# A minibinder against a DUF3081 domain-containing protein

The starting design was a 94-residue minibinder that lay against its target, a DUF3081 domain-containing protein from Gammaproteobacteria, mainly through strand 3 and helix 4.

Target sequence: MIDVVNIKTALNAFHVIREKGEKTSTGYVYKGITADTDFDGYTIYLKADYVTLTIYFHNKFDVDYANMKELTMFLEKLLSITKS

Starting design: DRIIAALERRLARVERGEFSQEMVASHNNDPDLASLFTVRLEERPGGYRLIVRRRDEDGEEEDFYAILDAPDLDELRLRFASFLRRVLADERAR

This is the structural model for those sequences.
């Protein structure tokens, strides 16, 4: 399960969202995904309605998801975003 | 530990106020610091941006990691100092 999360893809998606997304009070939003960071950028968040991916330095991460279907759709969306 | 010492020295200098294109160049030319991440400082409308790119464990390709925006250099410096402290804590724990 955890092996399906590709951190490099997620970080690339984060960059695209920050470059192409609309700035909001909660971060940048692009194609339904919100990209946000803490004060110093050490912790990165990628959020959808039912999934939150949290990334730390050195490729450590946590994922909170409602179910596997939502996680799979979220990861596919991140990959799609890196292609845009 | 060489990496920890390099981070400690960079943090101390940033905390003392060294935060400029010269600091960026010094960081990126230090092989110990650049092995963890490189930085780029940009002036933008309404402020400044720091871009952090980390290196994978093999050093083959930089990944984007963080983009920090601040209205002035001093605020951005403080955010970068905080970032350095957390990276340093990670290295000490490894």
């Amino acid at each position: 399960m955890i092996d399906v999360v590709n951190i490099k893809t997620a970080l690339n998606a984060f960059h695209v969202i920050r470059e192409k997304g609309e700035k909001t009070s909660t971060g940048y939003v692009y194609k339904g995904i919100t990209a946000d960071t803490d004060f110093d950028g050490y912790t990165i968040y990628l959020k959808a309605d039912y999934v939150t991916l949290t990334i730390y330095f050195h490729n450590k991460f946590d994922v909170d998801y409602a179910n596997m279907k939502e996680l799979t759709m979220f990861l596919e969306k991140l990959l799609s975003i890196t292609k845009s | 530990d060489r990496i920890i010492a390099a981070l400690e020295r960079r943090l101390a200098r940033v905390e003392r106020g060294e935060f400029s294109q010269e600091m960026v160049a010094s960081h990126n030319n230090d092989p110990d610091l650049a092995s963890l991440f490189t930085v780029r400082l940009e002036e933008r409308p309404g402020g400044y941006r720091l871009i952090v790119r980390r290196r994978d464990e093999d050093g083959e390709e930089e990944d984007f990691y963080a983009i920090l925006d601040a209205p002035d250099l001093d605020e951005l410096r403080l955010r970068f100092a905080s970032f350095l402290r957390r990276v340093l804590a990670d290295e000490r724990a490894r």

Strand 3 ran past the target helix bearing Lys8, His15 and Arg18, while helix 4 covered the target loops holding Asp38 to Tyr42, Phe57 and His58. Below, residues belong to the binder unless marked as the target's. All structures and binding outcomes were predicted by computation, and none was measured.

## The strands and the end of helix 4

The first variant, Ile67Ala/Leu68Val, shortened two strand 3 side chains. Ile67 had rested on target Arg18 and hydrogen-bonded to it through the backbone, and Leu68 had touched target Asp40. When the binder carried both substitutions, its predicted affinity rose, and this became the running best.

Those contacts survived, and hydrogen bonds appeared from Arg49, Tyr65 and Arg79 to target Tyr28, Ile55 and Phe39, respectively. Smaller side chains may have let the strand settle, though neither substitution could be credited alone.

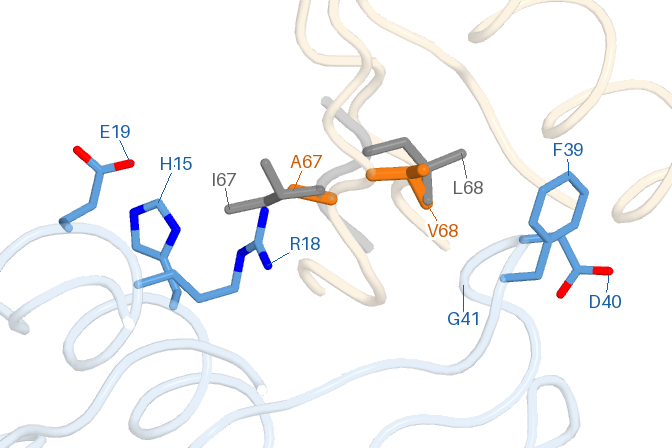
Ile67Ala/Leu68Val near target Arg18 and Asp40, with old side chains gray, new ones orange and target residues blue. Only one of the repeated predictions is pictured each time, with dashes for its possible hydrogen bonds; the description keeps to bonds found in a majority of the models.

Arg54Trp/Glu57Asp replaced two hydrogen-bond partners of target Asn59. Arg54, on strand 2, had also lain against target Phe57 and bonded to its backbone. The predicted change in binding was a decrease, and the pair was dropped.

Trp54 still reached both target residues but lost the backbone bond, Asp57 made no lasting contact, and Tyr65 left target Tyr42. A rigid ring and a shorter acid probably could not reproduce the original geometry.

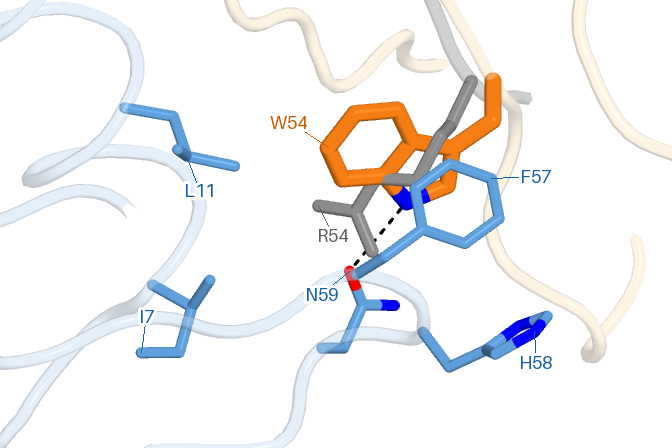
Arg54Trp beside target Phe57, His58 and Asn59.

Asp90Gln removed a helix 4 charge that had touched and hydrogen-bonded to target Tyr42 and His58. Modelling placed it about level with the running best, which stayed unchanged.

Gln90 only leaned on target His58, while Tyr65 lost its contacts with target Tyr42 and its bond to target Ile55. Any benefit of a neutral side chain may have been offset by these losses.

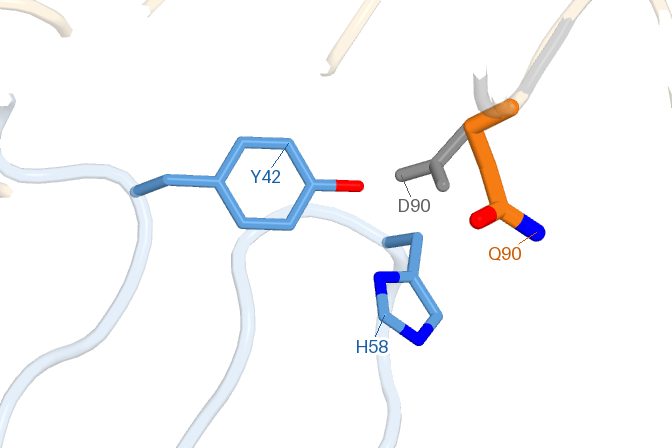
Asp90Gln beside target Tyr42 and His58.

In Arg44His/Asp63Thr, the strand 1 arginine had lacked a steady partner, and the strand 3 aspartate had grazed target Lys8 and Leu11. With this pair, the binder's expected affinity rose, and both substitutions were carried forward.

Neither new residue held a target contact. Phe64 gained packing against target Arg18, but Arg49 lost a salt bridge to target Glu19, and the bonds to the backbones of target Ile55 and Phe39 disappeared. The contacts did not readily explain the gain.

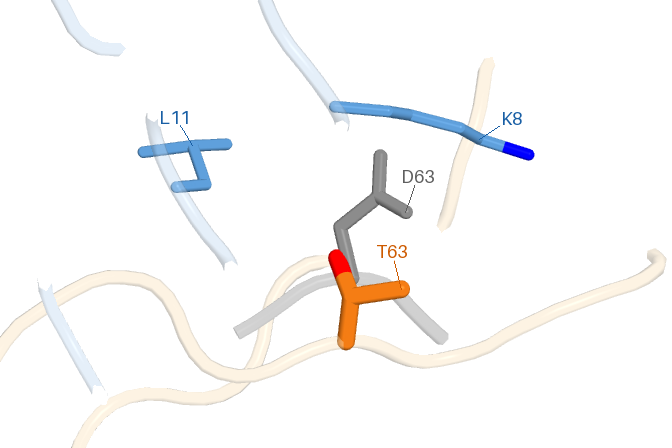
Asp63Thr near target Lys8 and Leu11.

## Around target Phe57

Phe37Tyr/Leu78Met added a hydroxyl to a strand 1 ring that rested on target Phe57, and replaced a helix 4 leucine that had brushed target Phe39. The computed effect on binding was a large decrease, so neither was kept.

Tyr37 still met target Phe57, Met78 had no steady partner, and Asp90 lost its bond to target His58. Burying a hydroxyl or disturbing the binder's core might have been costly, but these modest contact changes left the size of the drop unexplained.

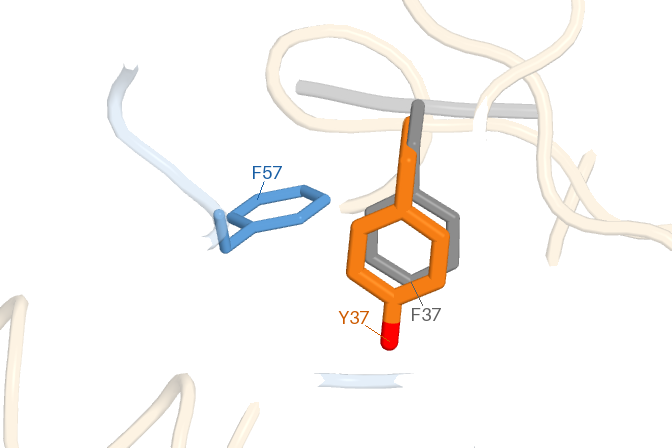
Phe37Tyr against target Phe57.

Tyr65Leu changed a strand 3 residue that had nestled among target Leu11, Tyr42, Tyr56 and Phe57, hydrogen-bonding to the backbones of the last three. The prediction put it far below the running best.

Leu65 touched only target Phe57, and Arg54 and Phe64 each lost a packing contact. This single substitution suggested that the site needed tyrosine's combination of a broad ring and a hydrogen-bonding hydroxyl, both absent in leucine.

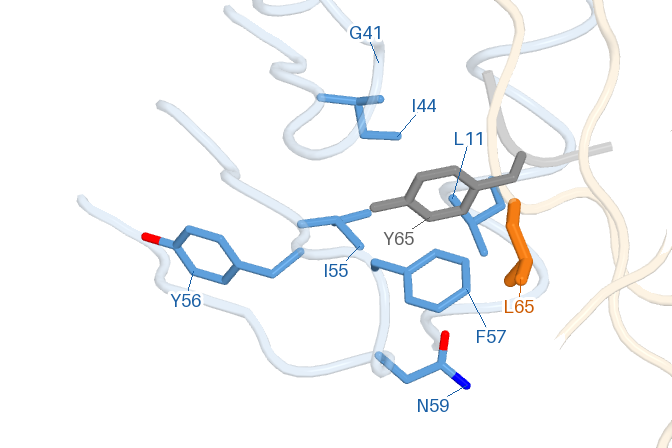
Tyr65Leu among target Leu11, Tyr56 and Phe57.

Phe83Leu/Arg86Gly altered helix 4. Phe83 had covered target Asp40, Gly41, Tyr42 and Phe57, while Arg86 had formed salt bridges with target Asp38 and Asp40 and lain on target Tyr42. Once the binder carried both, its predicted affinity fell steeply.

The variant could not be placed reliably on the target. Likely causes included the lost ring, the lost charge pairing and glycine's tendency to destabilize helices.

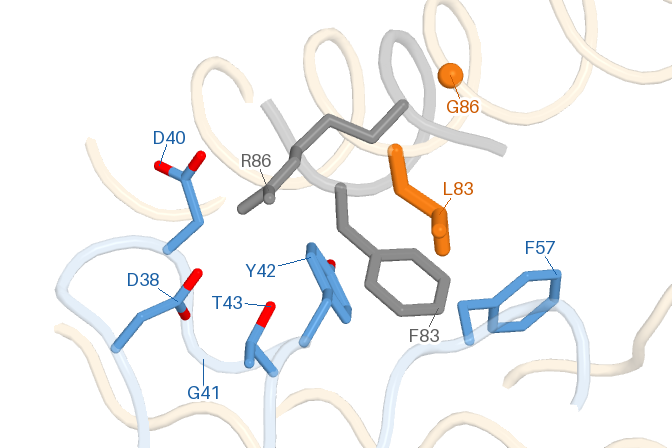
Phe83Leu/Arg86Gly with target Asp38, Asp40, Tyr42 and Phe57.

Glu61Phe/Phe83Leu removed the same ring, this time along with a loop salt bridge to target Lys8. The modelled change in binding was a decrease, and the running best stood.

Phe61 found no stable partner, and Leu83 reached only target Tyr42. Arg54 lost its bonds to target Phe57 and Asn59, and Tyr65 its bond to target Tyr42, although Arg94 picked up target His58. Leucine probably underfilled the site, but the missing salt bridge could also have mattered.

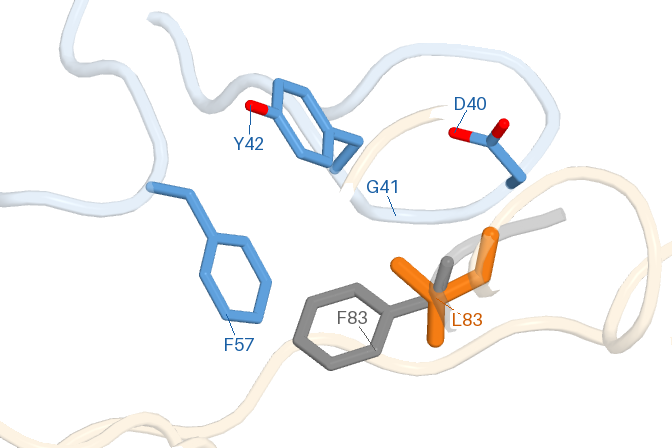
Phe83Leu facing target Asp40, Gly41, Tyr42 and Phe57.

Leu36Asn put a polar group on helix 3, where leucine had only skimmed target Phe57. Computation placed it roughly level with the running best, and it was not adopted.

Asn36 hydrogen-bonded to target His58, while Tyr65 stopped packing against target Tyr56. The gain and loss may have cancelled.

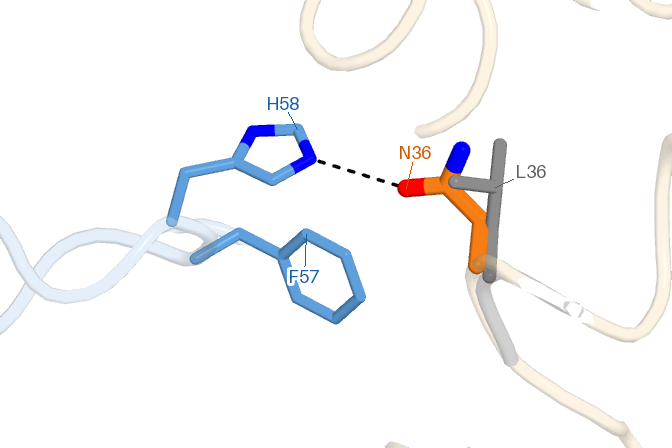
Leu36Asn near target Phe57 and His58.

## Across the target's helix and loops

Phe64Lys/Arg79Glu replaced a strand 3 ring lying on target Phe14, His15 and Arg18, and a helix 4 arginine lying on target Phe39. With these substitutions, the binder's expected affinity fell sharply.

No dependable bound arrangement emerged. Lysine near target Arg18 and glutamate near target Asp40 could each have traded packing for charge repulsion.

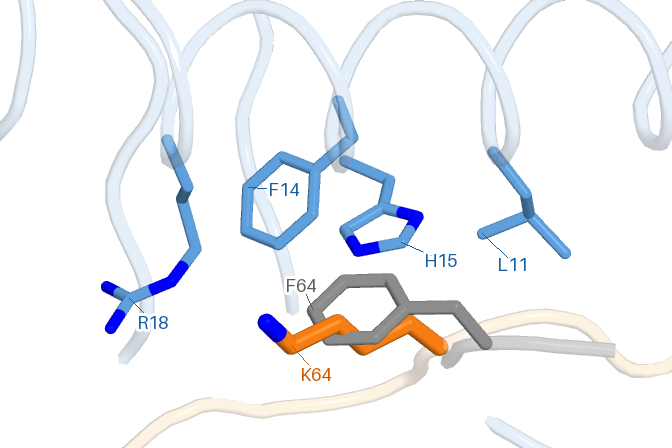
Phe64Lys, laid onto the earlier design's pose, near target Phe14, His15 and Arg18.

Leu36Ala/Arg79Ile trimmed the leucine at the edge of target Phe57 and again replaced the arginine on target Phe39. The predicted result was a large decrease in binding, and the pair was discarded.

The binder's position was again uncertain. Since position 36 had tolerated asparagine, suspicion fell on the β-branched isoleucine in helix 4, though alanine might also have weakened the fold.

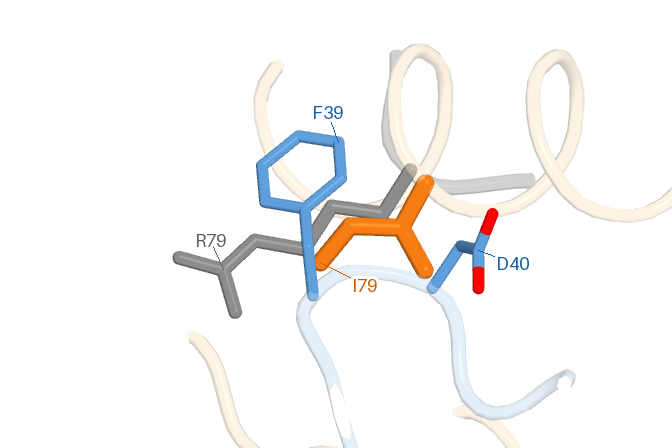
Arg79Ile, superimposed on the earlier design's pose, near target Phe39 and Asp40.

Arg54Met/Tyr65Met exchanged two residues that had each packed against target Phe57 and bonded to its backbone. Modelling ranked the variant far below the running best.

Met54 touched target Phe57 and His58 without hydrogen bonds. Met65 moved to target His15, while Phe64 left target Phe14 and His15 for target Tyr56 and Phe57. This exchange of partners suggested that strand 3 had shifted without the polar groups that located it.

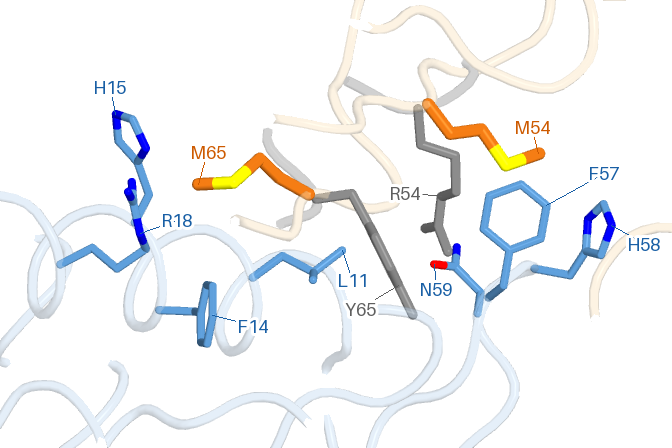
Arg54Met/Tyr65Met with target Leu11, His15, Phe57 and His58.

Arg79His/Glu91Gln changed the helix 4 residues that had rested on target Phe39 and lightly touched target His58, respectively. When the binder carried them, its computed affinity fell, and neither was retained.

His79 kept the packing and added a bond to the backbone of target Phe39, whereas Gln91 lost contact. The contacts gave no clear cause, though losing positive charge near the target's acidic loop may have contributed.

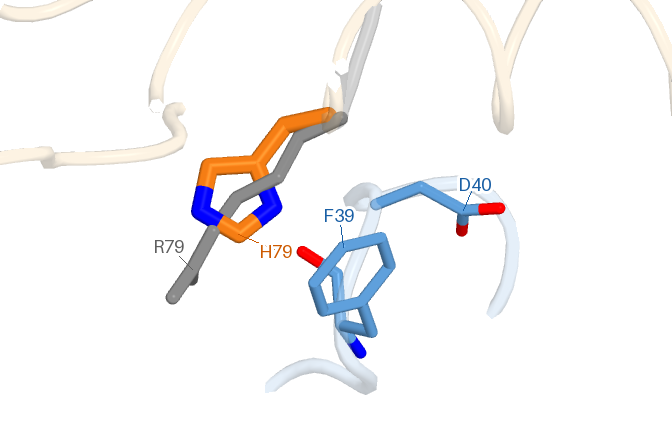
Arg79His beside target Phe39 and Asp40.

## Near target His58 and His15

Asp90Gln was tried again, now in a binder containing His44 and Thr63. Asp90 had still been touching and bonding to target Tyr42 and His58. The predicted change in binding was an increase, making this the running best.

Gln90 again leaned only on target His58, but this time Tyr65 lost nothing. Shedding a partly buried charge may have paid off once the neighbouring contacts held, so the substitution's value seemed to depend on its background.

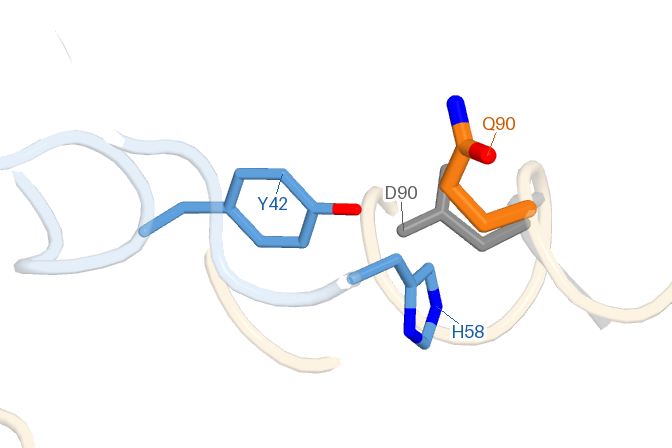
Asp90Gln next to target Tyr42 and His58.

Phe64Thr removed the ring that had spanned target Phe14, His15 and Arg18. The calculation put it below the running best.

Thr64 touched only target His15, adding a hydrogen bond through its own backbone, and Val68 lost target Asp40. As the lysine variant had hinted, this face of the target helix appeared to prefer a broad nonpolar side chain.

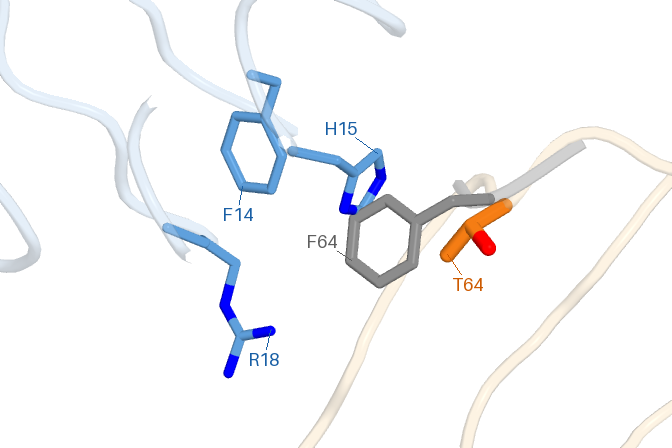
Phe64Thr against target Phe14, His15 and Arg18.

Arg54Tyr/Gln90Asp replaced the arginine bonded to target Phe57 and Asn59 and reverted the glutamine on target His58. With both in place, the binder's predicted affinity fell a long way.

Asp90 regained its former bonds, but Tyr54 scarcely reached target Asn59, and Asp56 lost its salt bridge to target Lys8. The reversion probably cost something, yet every replacement of Arg54 had lost the bond to the target backbone, pointing to a need for its long, hydrogen-donating side chain.

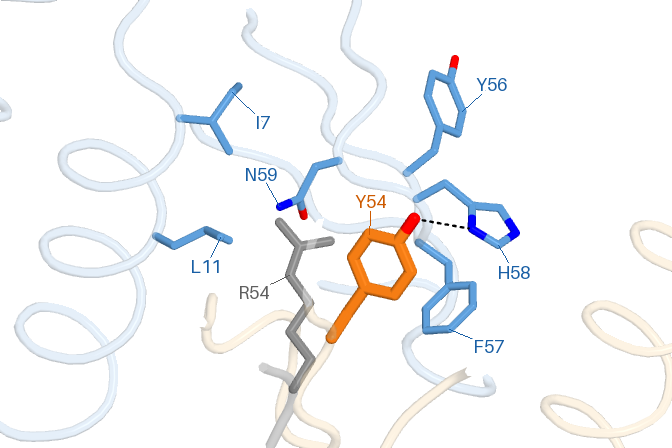
Arg54Tyr near target Phe57, His58 and Asn59.

## Helix 3 and strand 2

Ser35Gly changed a helix 3 residue with no lasting target contact. The computed change in binding was a large decrease, and serine stayed.

No trustworthy placement on the target was found. Direct contacts could not explain this, but glycine may have loosened the helix and the fold supporting the interface.

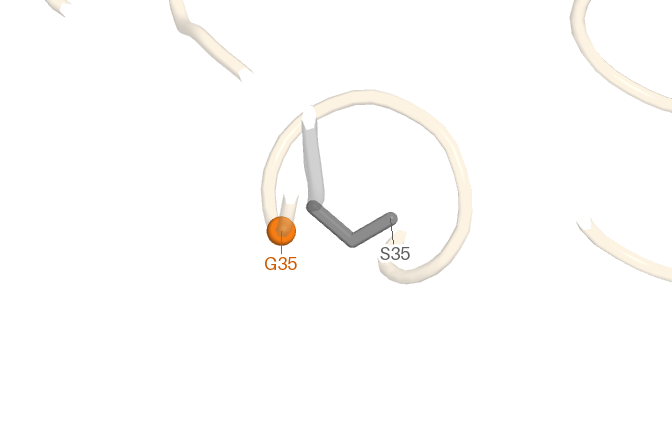
Ser35Gly, with no target residue close enough to be drawn.

Gly47Phe added a ring at a strand 2 position that had also lacked a steady target partner. Modelling placed it about level with the running best, and it was not kept.

Phe47 did not engage the target, and Asp69 lost its salt bridge to target Arg18 at little apparent cost. The ring presumably lay too far away to help.

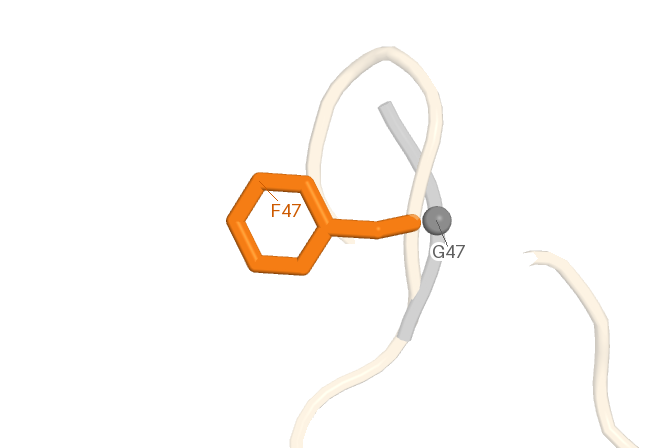
Gly47Phe, with no target residue near enough to show.

## The interface as a whole

The overall best design carried Arg44His/Asp63Thr/Ile67Ala/Leu68Val/Asp90Gln. It was predicted to bind far better than the starting design, with a confidently modelled interface.

Final design: DRIIAALERRLARVERGEFSQEMVASHNNDPDLASLFTVRLEEHPGGYRLIVRRRDEDGEEETFYAAVDAPDLDELRLRFASFLRRVLAQERAR

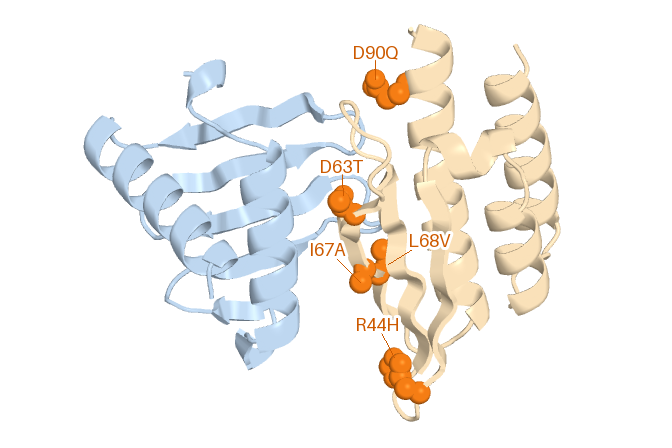
The whole final complex, with the target pale blue, the binder pale orange and side chains that differ from the start as orange spheres.

The predictions favored an aromatic core held in place by polar contacts. Tyrosine at 65 filled the site around target Leu11, Tyr42, Tyr56 and Phe57 and bonded to the target backbone, while phenylalanine at 64 covered the target helix. Paired substitutions gave less direct support for phenylalanine at 37 and 83 beside target Phe57, and for arginine at three positions: 54 for target Phe57 and Asn59, 79 for target Phe39, and 86 for target Asp38 and Asp40.

Around that core, the predictions favored small nonpolar residues at 67 and 68 together, histidine at 44 with threonine at 63, and, in that background, neutral glutamine at 90. They disfavored shrinking the central rings, replacing those three arginines and putting glycine into helices. An extra hydrogen bond did not by itself signal stronger predicted binding when packing or charge was given up alongside it.